# A nanobody against a RelE family toxin

The target is a type II toxin-antitoxin system RelE family toxin from Ferroplasma acidiphilum.

Target sequence: MTFEIVLTNEAENFIKKCDKDIRNRILKSIRRLEDDPEIEKPLTSILTGLWSLRIVDYRAIYQIKNNKLTVVVIKIGHRKNVY

Starting nanobody, numbered sequentially along the chain: QVQLQESGGGLVQPGGSLRLSCAASGRTFGSYYMGWFRQAPGKGREFVASIDRARGSTDYTDSVKGRFTISRDNAKNTMYLQMNNLKPEDTATYYCARSFFYFSGDIFVDATHWGQGTQVTVSS

Folding the sequences together gives this model.
Amino acid sequence: MTFEIVLTNEAENFIKKCDKDIRNRILKSIRRLEDDPEIEKPLTSILTGLWSLRIVDYRAIYQIKNNKLTVVVIKIGHRKNVY
Amino acid sequence: QVQLQESGGGLVQPGGSLRLSCAASGRTFGSYYMGWFRQAPGKGREFVASIDRARGSTDYTDSVKGRFTISRDNAKNTMYLQMNNLKPEDTATYYCARSFFYFSGDIFVDATHWGQGTQVTVSS
């Protein structure tokens, strides 16, 4: 079962501002969610319903829409600044 | 799974026109960047044209500017490439591609999914 990826404007803009090497690593990691959106563990507490994908020093916060087979990547940030 | 299917290729004389189509399966066609690439025998695959999501801007490689027009119809999940004033150097297999991010020109990173290709031959 393959999920389709949707980036928010915020997530897309973050990737656009990254240098080429970091951008390519982020895109390669996000692409893995198409085949395995539950590759990481879900977040808990006030972030219940969200997931965090680890990308070297970065994290992508995303939501899985199982009934629509869609992953929405909401935000990307440096691991020190993302919650 | 996402499937991309090109059509509309063929043999045409120099100065002629062709319209390529790319039919896409999937639920979120309008959320994807779409593009055309081409590959001549013995050469690498090269970027031709791209169109941003929904009603986004277009981009073209220099050799096709003014002659080729990319467009999309999100209601039909279809992308098109109108090719006018065709030249022998346009002879290639044309591939459609889709990506959740804009095309930067790095073929190994840009496209997430490819079609199987359609042949365009421009010859007398």

Every structure and binding outcome described here comes from computation rather than experiment.

## CDR1 and the target's E4 and E12

The first mutant, Y33D, greatly weakened predicted binding. The binder's Y33, in CDR1, had donated a hydrogen bond to E12 on a target helix, and with aspartate there the complex could not be modelled reliably. Aspartate is much shorter and would bring a negative charge toward a glutamate, either of which could explain the loss.

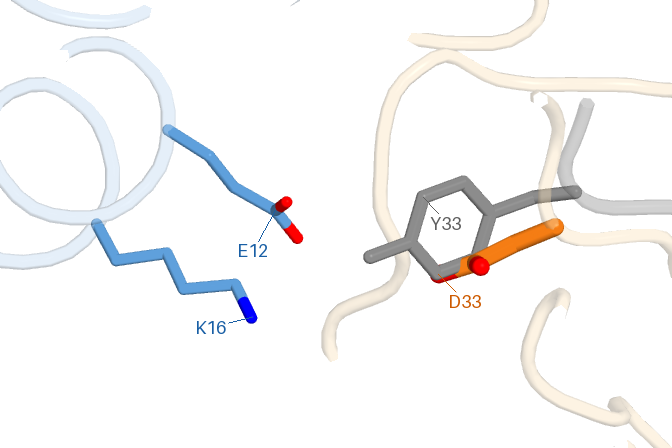
Y33D near the target's E12 and K16, with the old side chain in gray, the new one in orange and target residues in blue. The close-ups each come from a single predicted structure, whose polar contacts are dashed; some don't hold up in repeat predictions, and the text doesn't count them.

When R27Y was introduced, the prediction was tighter binding. In CDR1, R27 had lain against the target's E4 and L69, forming a salt bridge with E4 and hydrogen bonds to the backbone of K68 and L69. The tyrosine only grazed E4, so the contacts do not explain the gain. This mutant became the running best.

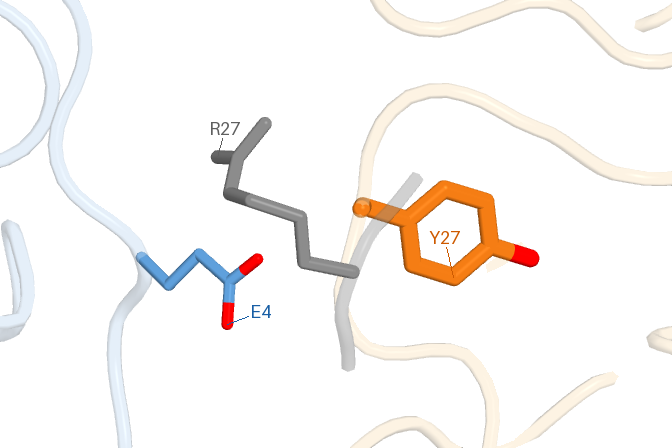
R27Y beside the target's E4, with the old binder laid onto the new pose.

The binder was next altered by Y32F/Y33L, and its modelled grip loosened sharply. Y32 had rested on the target's strand residue E4 while Y33 bonded to E12, and the mutant had no dependable placement. Both hydroxyls and one ring went at once, so neither edit could be blamed alone.

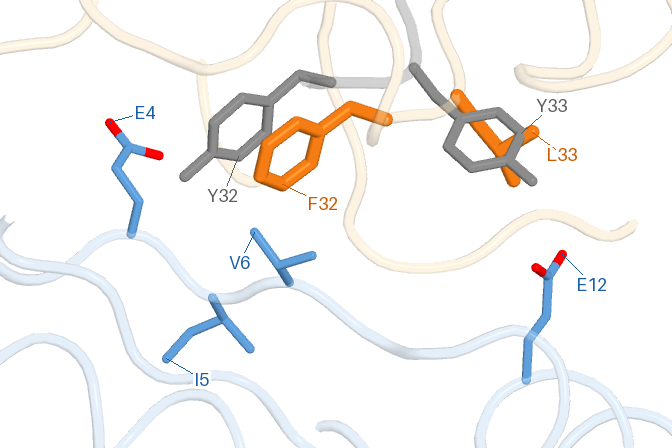
Y32F/Y33L with the target's E4, I5, V6 and E12.

## The hydrophobic patch and its surroundings

The verdict on F100Y was much reduced predicted binding. F100, in CDR3, had sat among the target's I5, L7, L27, I30 and R31, a largely hydrophobic patch where strand meets helix. The tyrosine mutant gave no trustworthy structure. Its hydroxyl may have been costly to accommodate in such greasy surroundings.

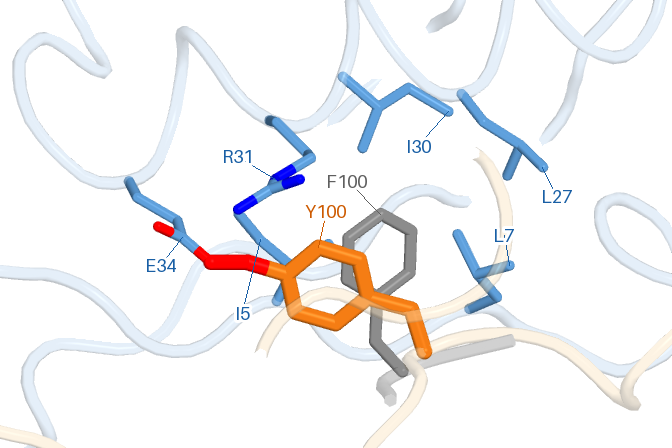
F100Y among the target's I5, L7, L27, I30, R31 and E34.

According to the structural model, S31N/D110N increased binding. Neither original residue had held a steady contact with the target. Now N31 in CDR1 lay against the target's V6, and N110 in CDR3 brushed L27. The new strand contact may have helped, as may the removal of a charge near a leucine, but the edits were never separated. Both joined R27Y in the running best.

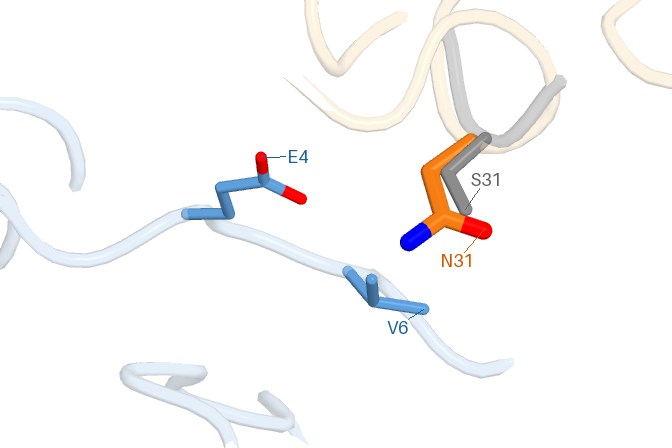
S31N next to the target's E4 and V6.

Tried on this new background, F100Y was predicted to be a worse binder. This time the ring could be placed: it kept the phenylalanine's neighbours and added hydrogen bonds to the backbone of the target's L27 and R31. The binder's D106 also gained a salt bridge with the target's K20. The added bonds evidently did not compensate, perhaps because burying a hydroxyl means stripping away its water.

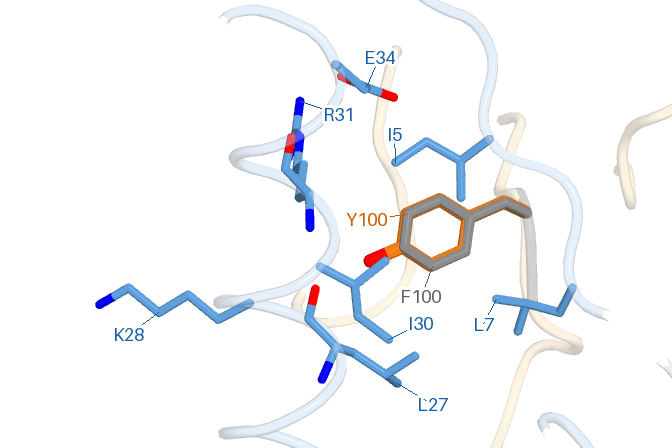
F100Y with the target's I5, L7, L27, K28, I30, R31 and E34.

R98N weakened predicted binding. R98, at the base of CDR3, had made only glancing contact with the target's E34, and the asparagine made no lasting contact. Elsewhere, the binder's Y32 lost a hydrogen bond it had been making to the target's I5 backbone, and T112 came off the target's R31. The arginine may therefore have supported the loops as well as complementing E34's charge.

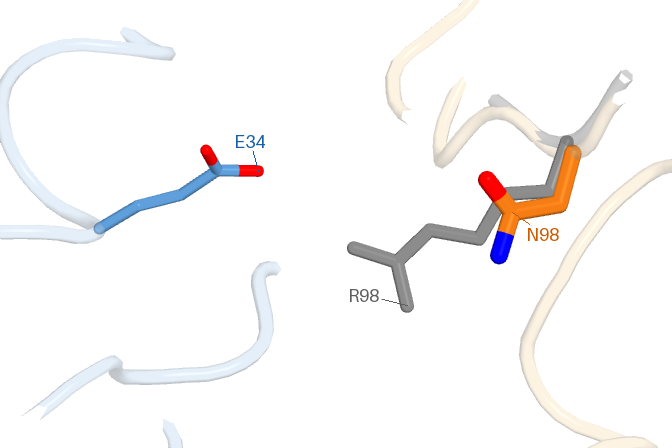
R98N beside the target's E34.

## CDR1 along the strand and helix

With Y32S/Y33L introduced, the model showed far looser binding. In the running best, Y32 lay on the target's E4 and bonded to the I5 backbone, while Y33 both leaned on and bonded to E12. No convincing complex emerged for the mutant. Removing both rings probably left CDR1 little to hold with.

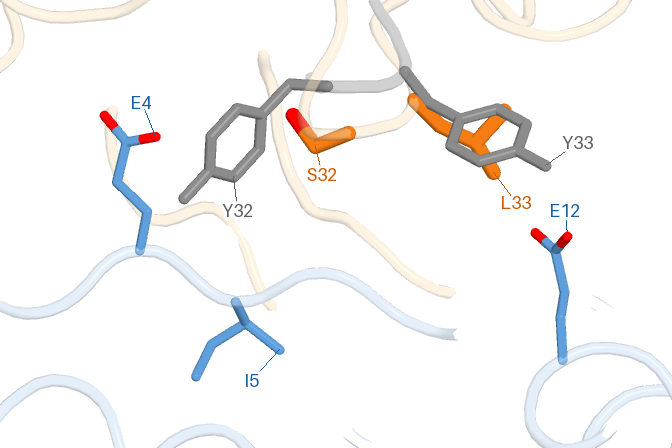
Y32S/Y33L with the target's E4, I5 and E12, the mutant laid onto the earlier design's pose.

Altering the binder by T28K/Y33K greatly loosened its predicted grip. T28 had hydrogen-bonded to the target's E4 through both backbone and side chain, and Y33 had held E12. Lysines might seem natural partners for those glutamates, yet the mutant could not be positioned with confidence. Opposite charge apparently did not replace the original fit, though the edits' separate costs are unknown.

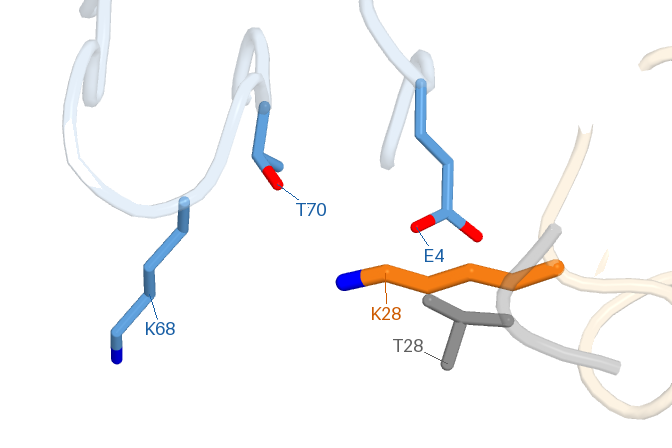
T28K near the target's E4, K68 and T70.

## CDR3 and CDR2 on the helical face

For R98F/F100M, the computed verdict was greatly reduced binding. R98 had been just within reach of the target's E34 and F100 had filled the hydrophobic patch, whereas the mutant's placement was uncertain. Phenylalanine cannot pair with a carboxylate, and flexible methionine lacks a flat ring, so either edit could have contributed.

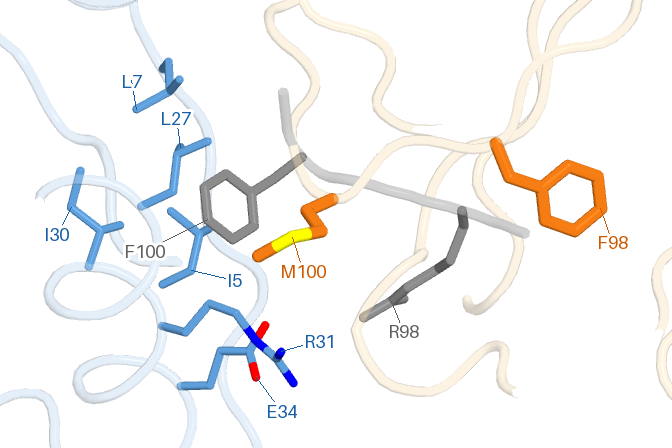
R98F/F100M with the target's I5, L7, L27, I30, R31 and E34.

In the model, F101I/D106E decreased binding. F101 in CDR3 had spread across the target's L7, E12, I15, K16, R23 and L27, while isoleucine reached only E12, I15 and L27. The binder's D106 had rested against the target's K20, which the longer glutamate scarcely met. Both positions lost contact, so the cost could have been shared.

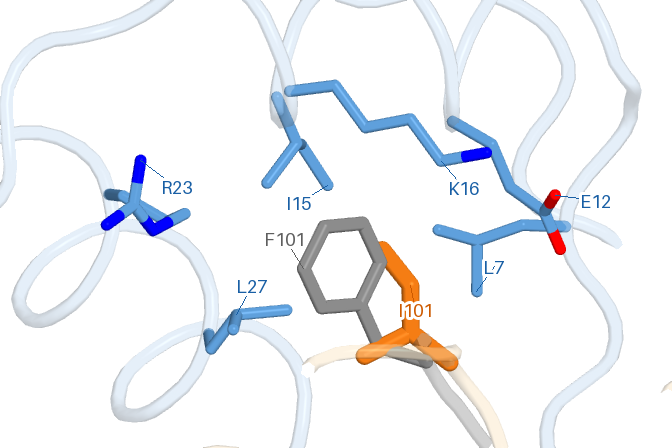
F101I among the target's L7, E12, I15, K16, R23 and L27.

Y33G/V109F came out as a much worse binder by prediction. Glycine removed the side chain that had engaged the target's E12, and phenylalanine added bulk where CDR3's V109 had fitted against the target's N24, L27 and K28. The model settled on no reliable arrangement. Given the earlier mutants at position 33, the glycine may have been enough, leaving V109F hard to judge.

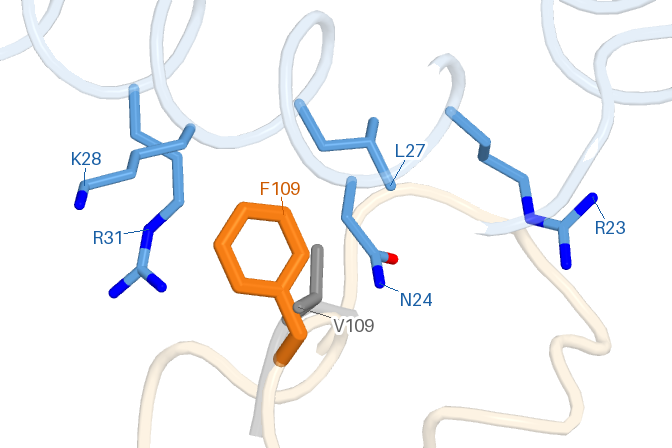
V109F facing the target's R23, N24, L27, K28 and R31.

R53G/Y102A severely weakened predicted binding. R53 in CDR2 had formed a salt bridge with the target's E12, and Y102 in CDR3 had lain along the target's K16. With both side chains cut back, no credible complex was obtained. Leaving E12 without its counter-charge is a plausible cause, but R53G was not tried alone.

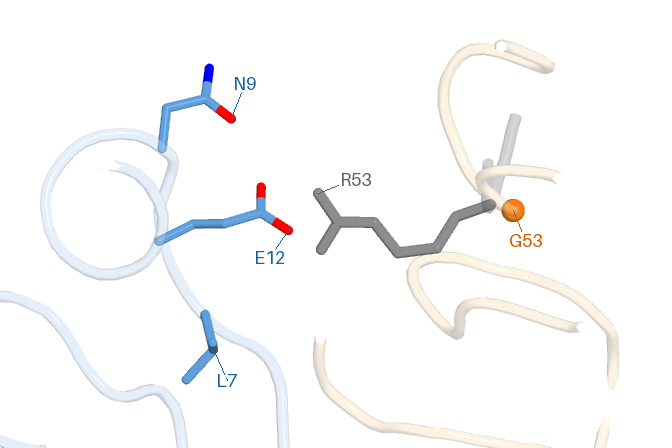
R53G near the target's L7, N9 and E12, the mutant laid onto the earlier design's pose.

## The CDR1 tyrosines and position 102

Introducing Y33Q gave far looser binding in the prediction. Glutamine kept a hydrogen bond to the target's E12, and the binder's N31 gained one to the target's E4. However, the ring's packing on E12 was gone, as was the salt bridge from the binder's R53. A hydrogen bond alone thus seemed insufficient, and the tyrosine may also have helped keep E12 and R53 aligned.

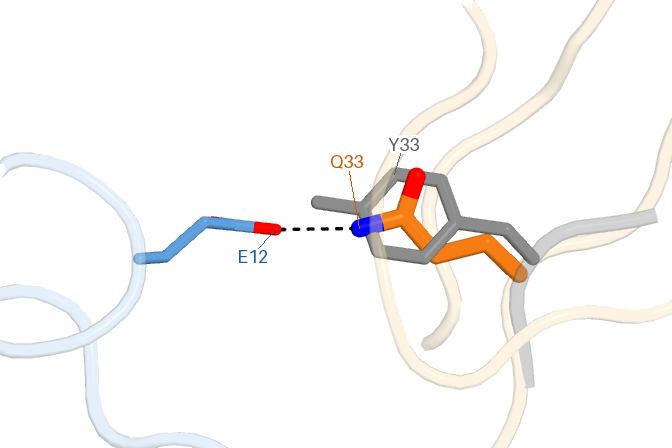
Y33Q beside the target's E12.

The binder was then altered by Y32N, which loosened its modelled grip. Asparagine made a hydrogen bond to the target's E4 but gave up the tyrosine's packing there and its bond to the I5 backbone. The binder's T28 also lost its bonds to E4, suggesting that the tyrosine helped seat CDR1 along the strand.

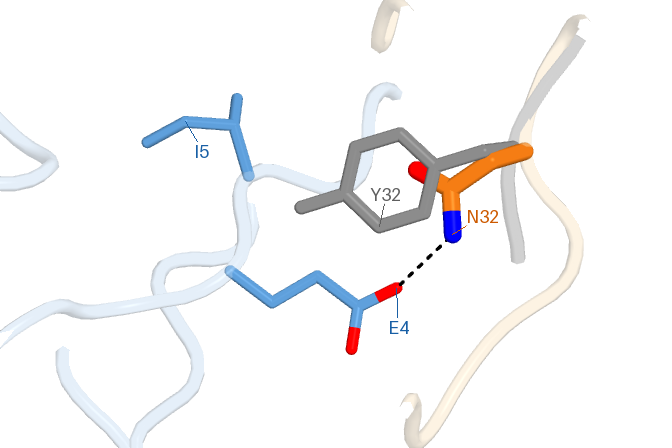
Y32N with the target's E4 and I5.

The predicted verdict on Y32F/Y102V was reduced binding. Phenylalanine still rested on the target's E4 but had no hydroxyl to offer the I5 backbone, and the binder's N31 left the target's V6. Valine only skimmed the target's E12 and K16, where Y102 had sat against K16. The result fits a role for the Y32 hydroxyl without isolating it.

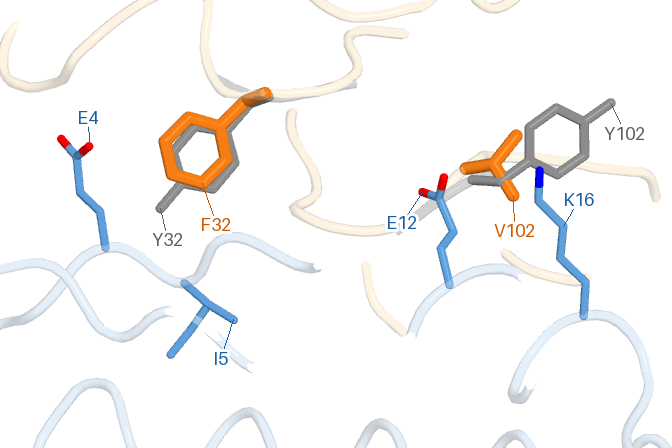
Y32F/Y102V with the target's E4, I5, E12 and K16.

## CDR3 positions 100 to 109

According to the model, Y102P/V109T increased binding. Proline lay against the target's E12, whereas the tyrosine had met K16. Threonine gave up the valine's packing on the target's N24, L27 and K28, keeping only a light touch on N24. The binder's N31 also gained a hydrogen bond to the target's E4. Proline may have stiffened CDR3 usefully, but the gain belongs to the pair, and both edits entered the running best.

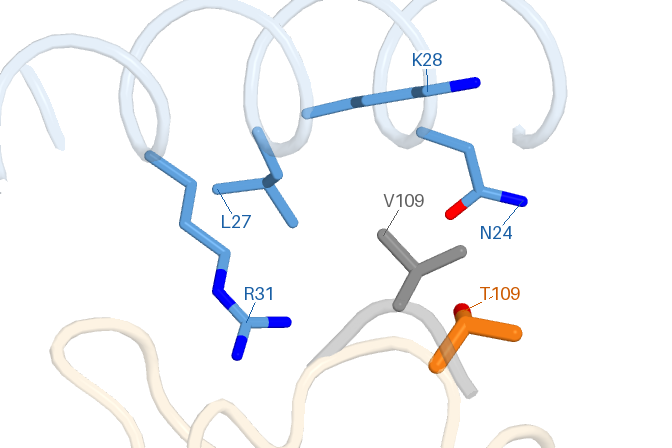
V109T near the target's N24, L27, K28 and R31.

F101I, now on its own, was rated a far worse binder in the prediction. Isoleucine kept the target's hydrophobic I15 and L27 but lost E12, K16 and R23. The broad phenyl ring seemed necessary to reach those long charged side chains, whose aliphatic stems offer a good surface for packing.

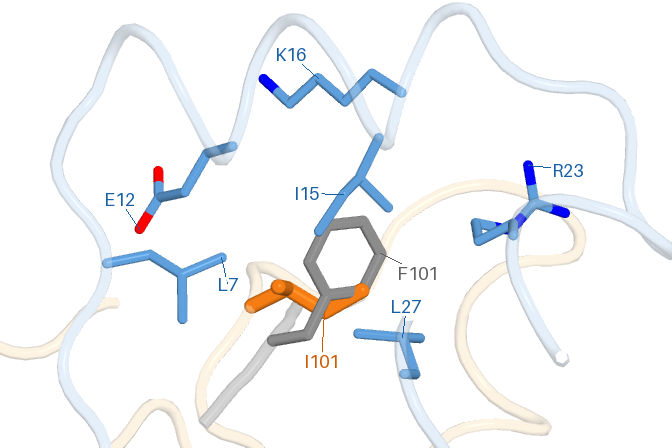
F101I with the target's L7, E12, I15, K16, R23 and L27.

F100Y/P102A greatly weakened predicted binding. Tyrosine occupied the same patch as F100 and bonded to the backbone of the target's L27, while alanine exchanged the proline's packing on the target's E12 for faint contact with E12 and K16. F100Y had already scored poorly alone, and losing the proline may have added to the cost.

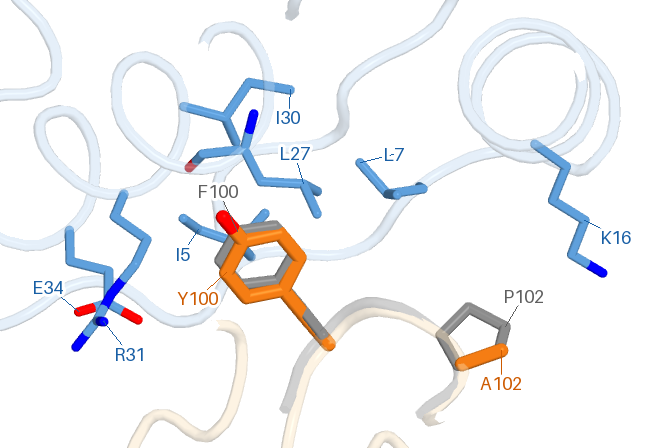
F100Y/P102A among the target's I5, L7, K16, L27, I30, R31 and E34.

## The whole interface

The best design overall carried R27Y/S31N/Y102P/V109T/D110N. It was predicted to bind far better than the starting nanobody, with moderate confidence in the modelled interface.

Final sequence: QVQLQESGGGLVQPGGSLRLSCAASGYTFGNYYMGWFRQAPGKGREFVASIDRARGSTDYTDSVKGRFTISRDNAKNTMYLQMNNLKPEDTATYYCARSFFPFSGDIFTNATHWGQGTQVTVSS

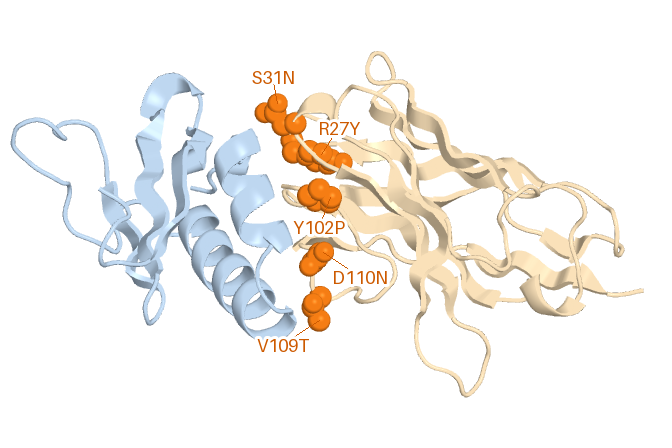
The final complex, with the target in pale blue, the binder in pale orange and side chains that differ from the start as orange spheres.

The predictions favor two phenylalanines at the heart of CDR3: F100 in the patch formed by the target's I5, L7, L27, I30 and R31, and F101 across the target's E12, I15, K16, R23 and L27. They also favor engaging the target's E12 with a tyrosine at binder position 33 and an arginine at 53, with P102 packed alongside.

Along the target's E4, I5 and V6, the preferred CDR1 combined small hydrogen-bonding side chains, T28 and N31, with Y32, which supplied both a ring and a bond to the backbone. At the base of CDR3, arginine was favored at 98. In the final model it formed a salt bridge with the target's E34, while the binder's T112 held the target's R31. Binder positions 27 and 109 could give up contacts in designs predicted to improve.

The predictions argue against a hydroxyl at binder position 100, a smaller branched side chain at 101, asparagine at 32 or 98, and every replacement tried for Y33. On this target, a new hydrogen bond generally did not make up for losing a well-fitted aromatic ring.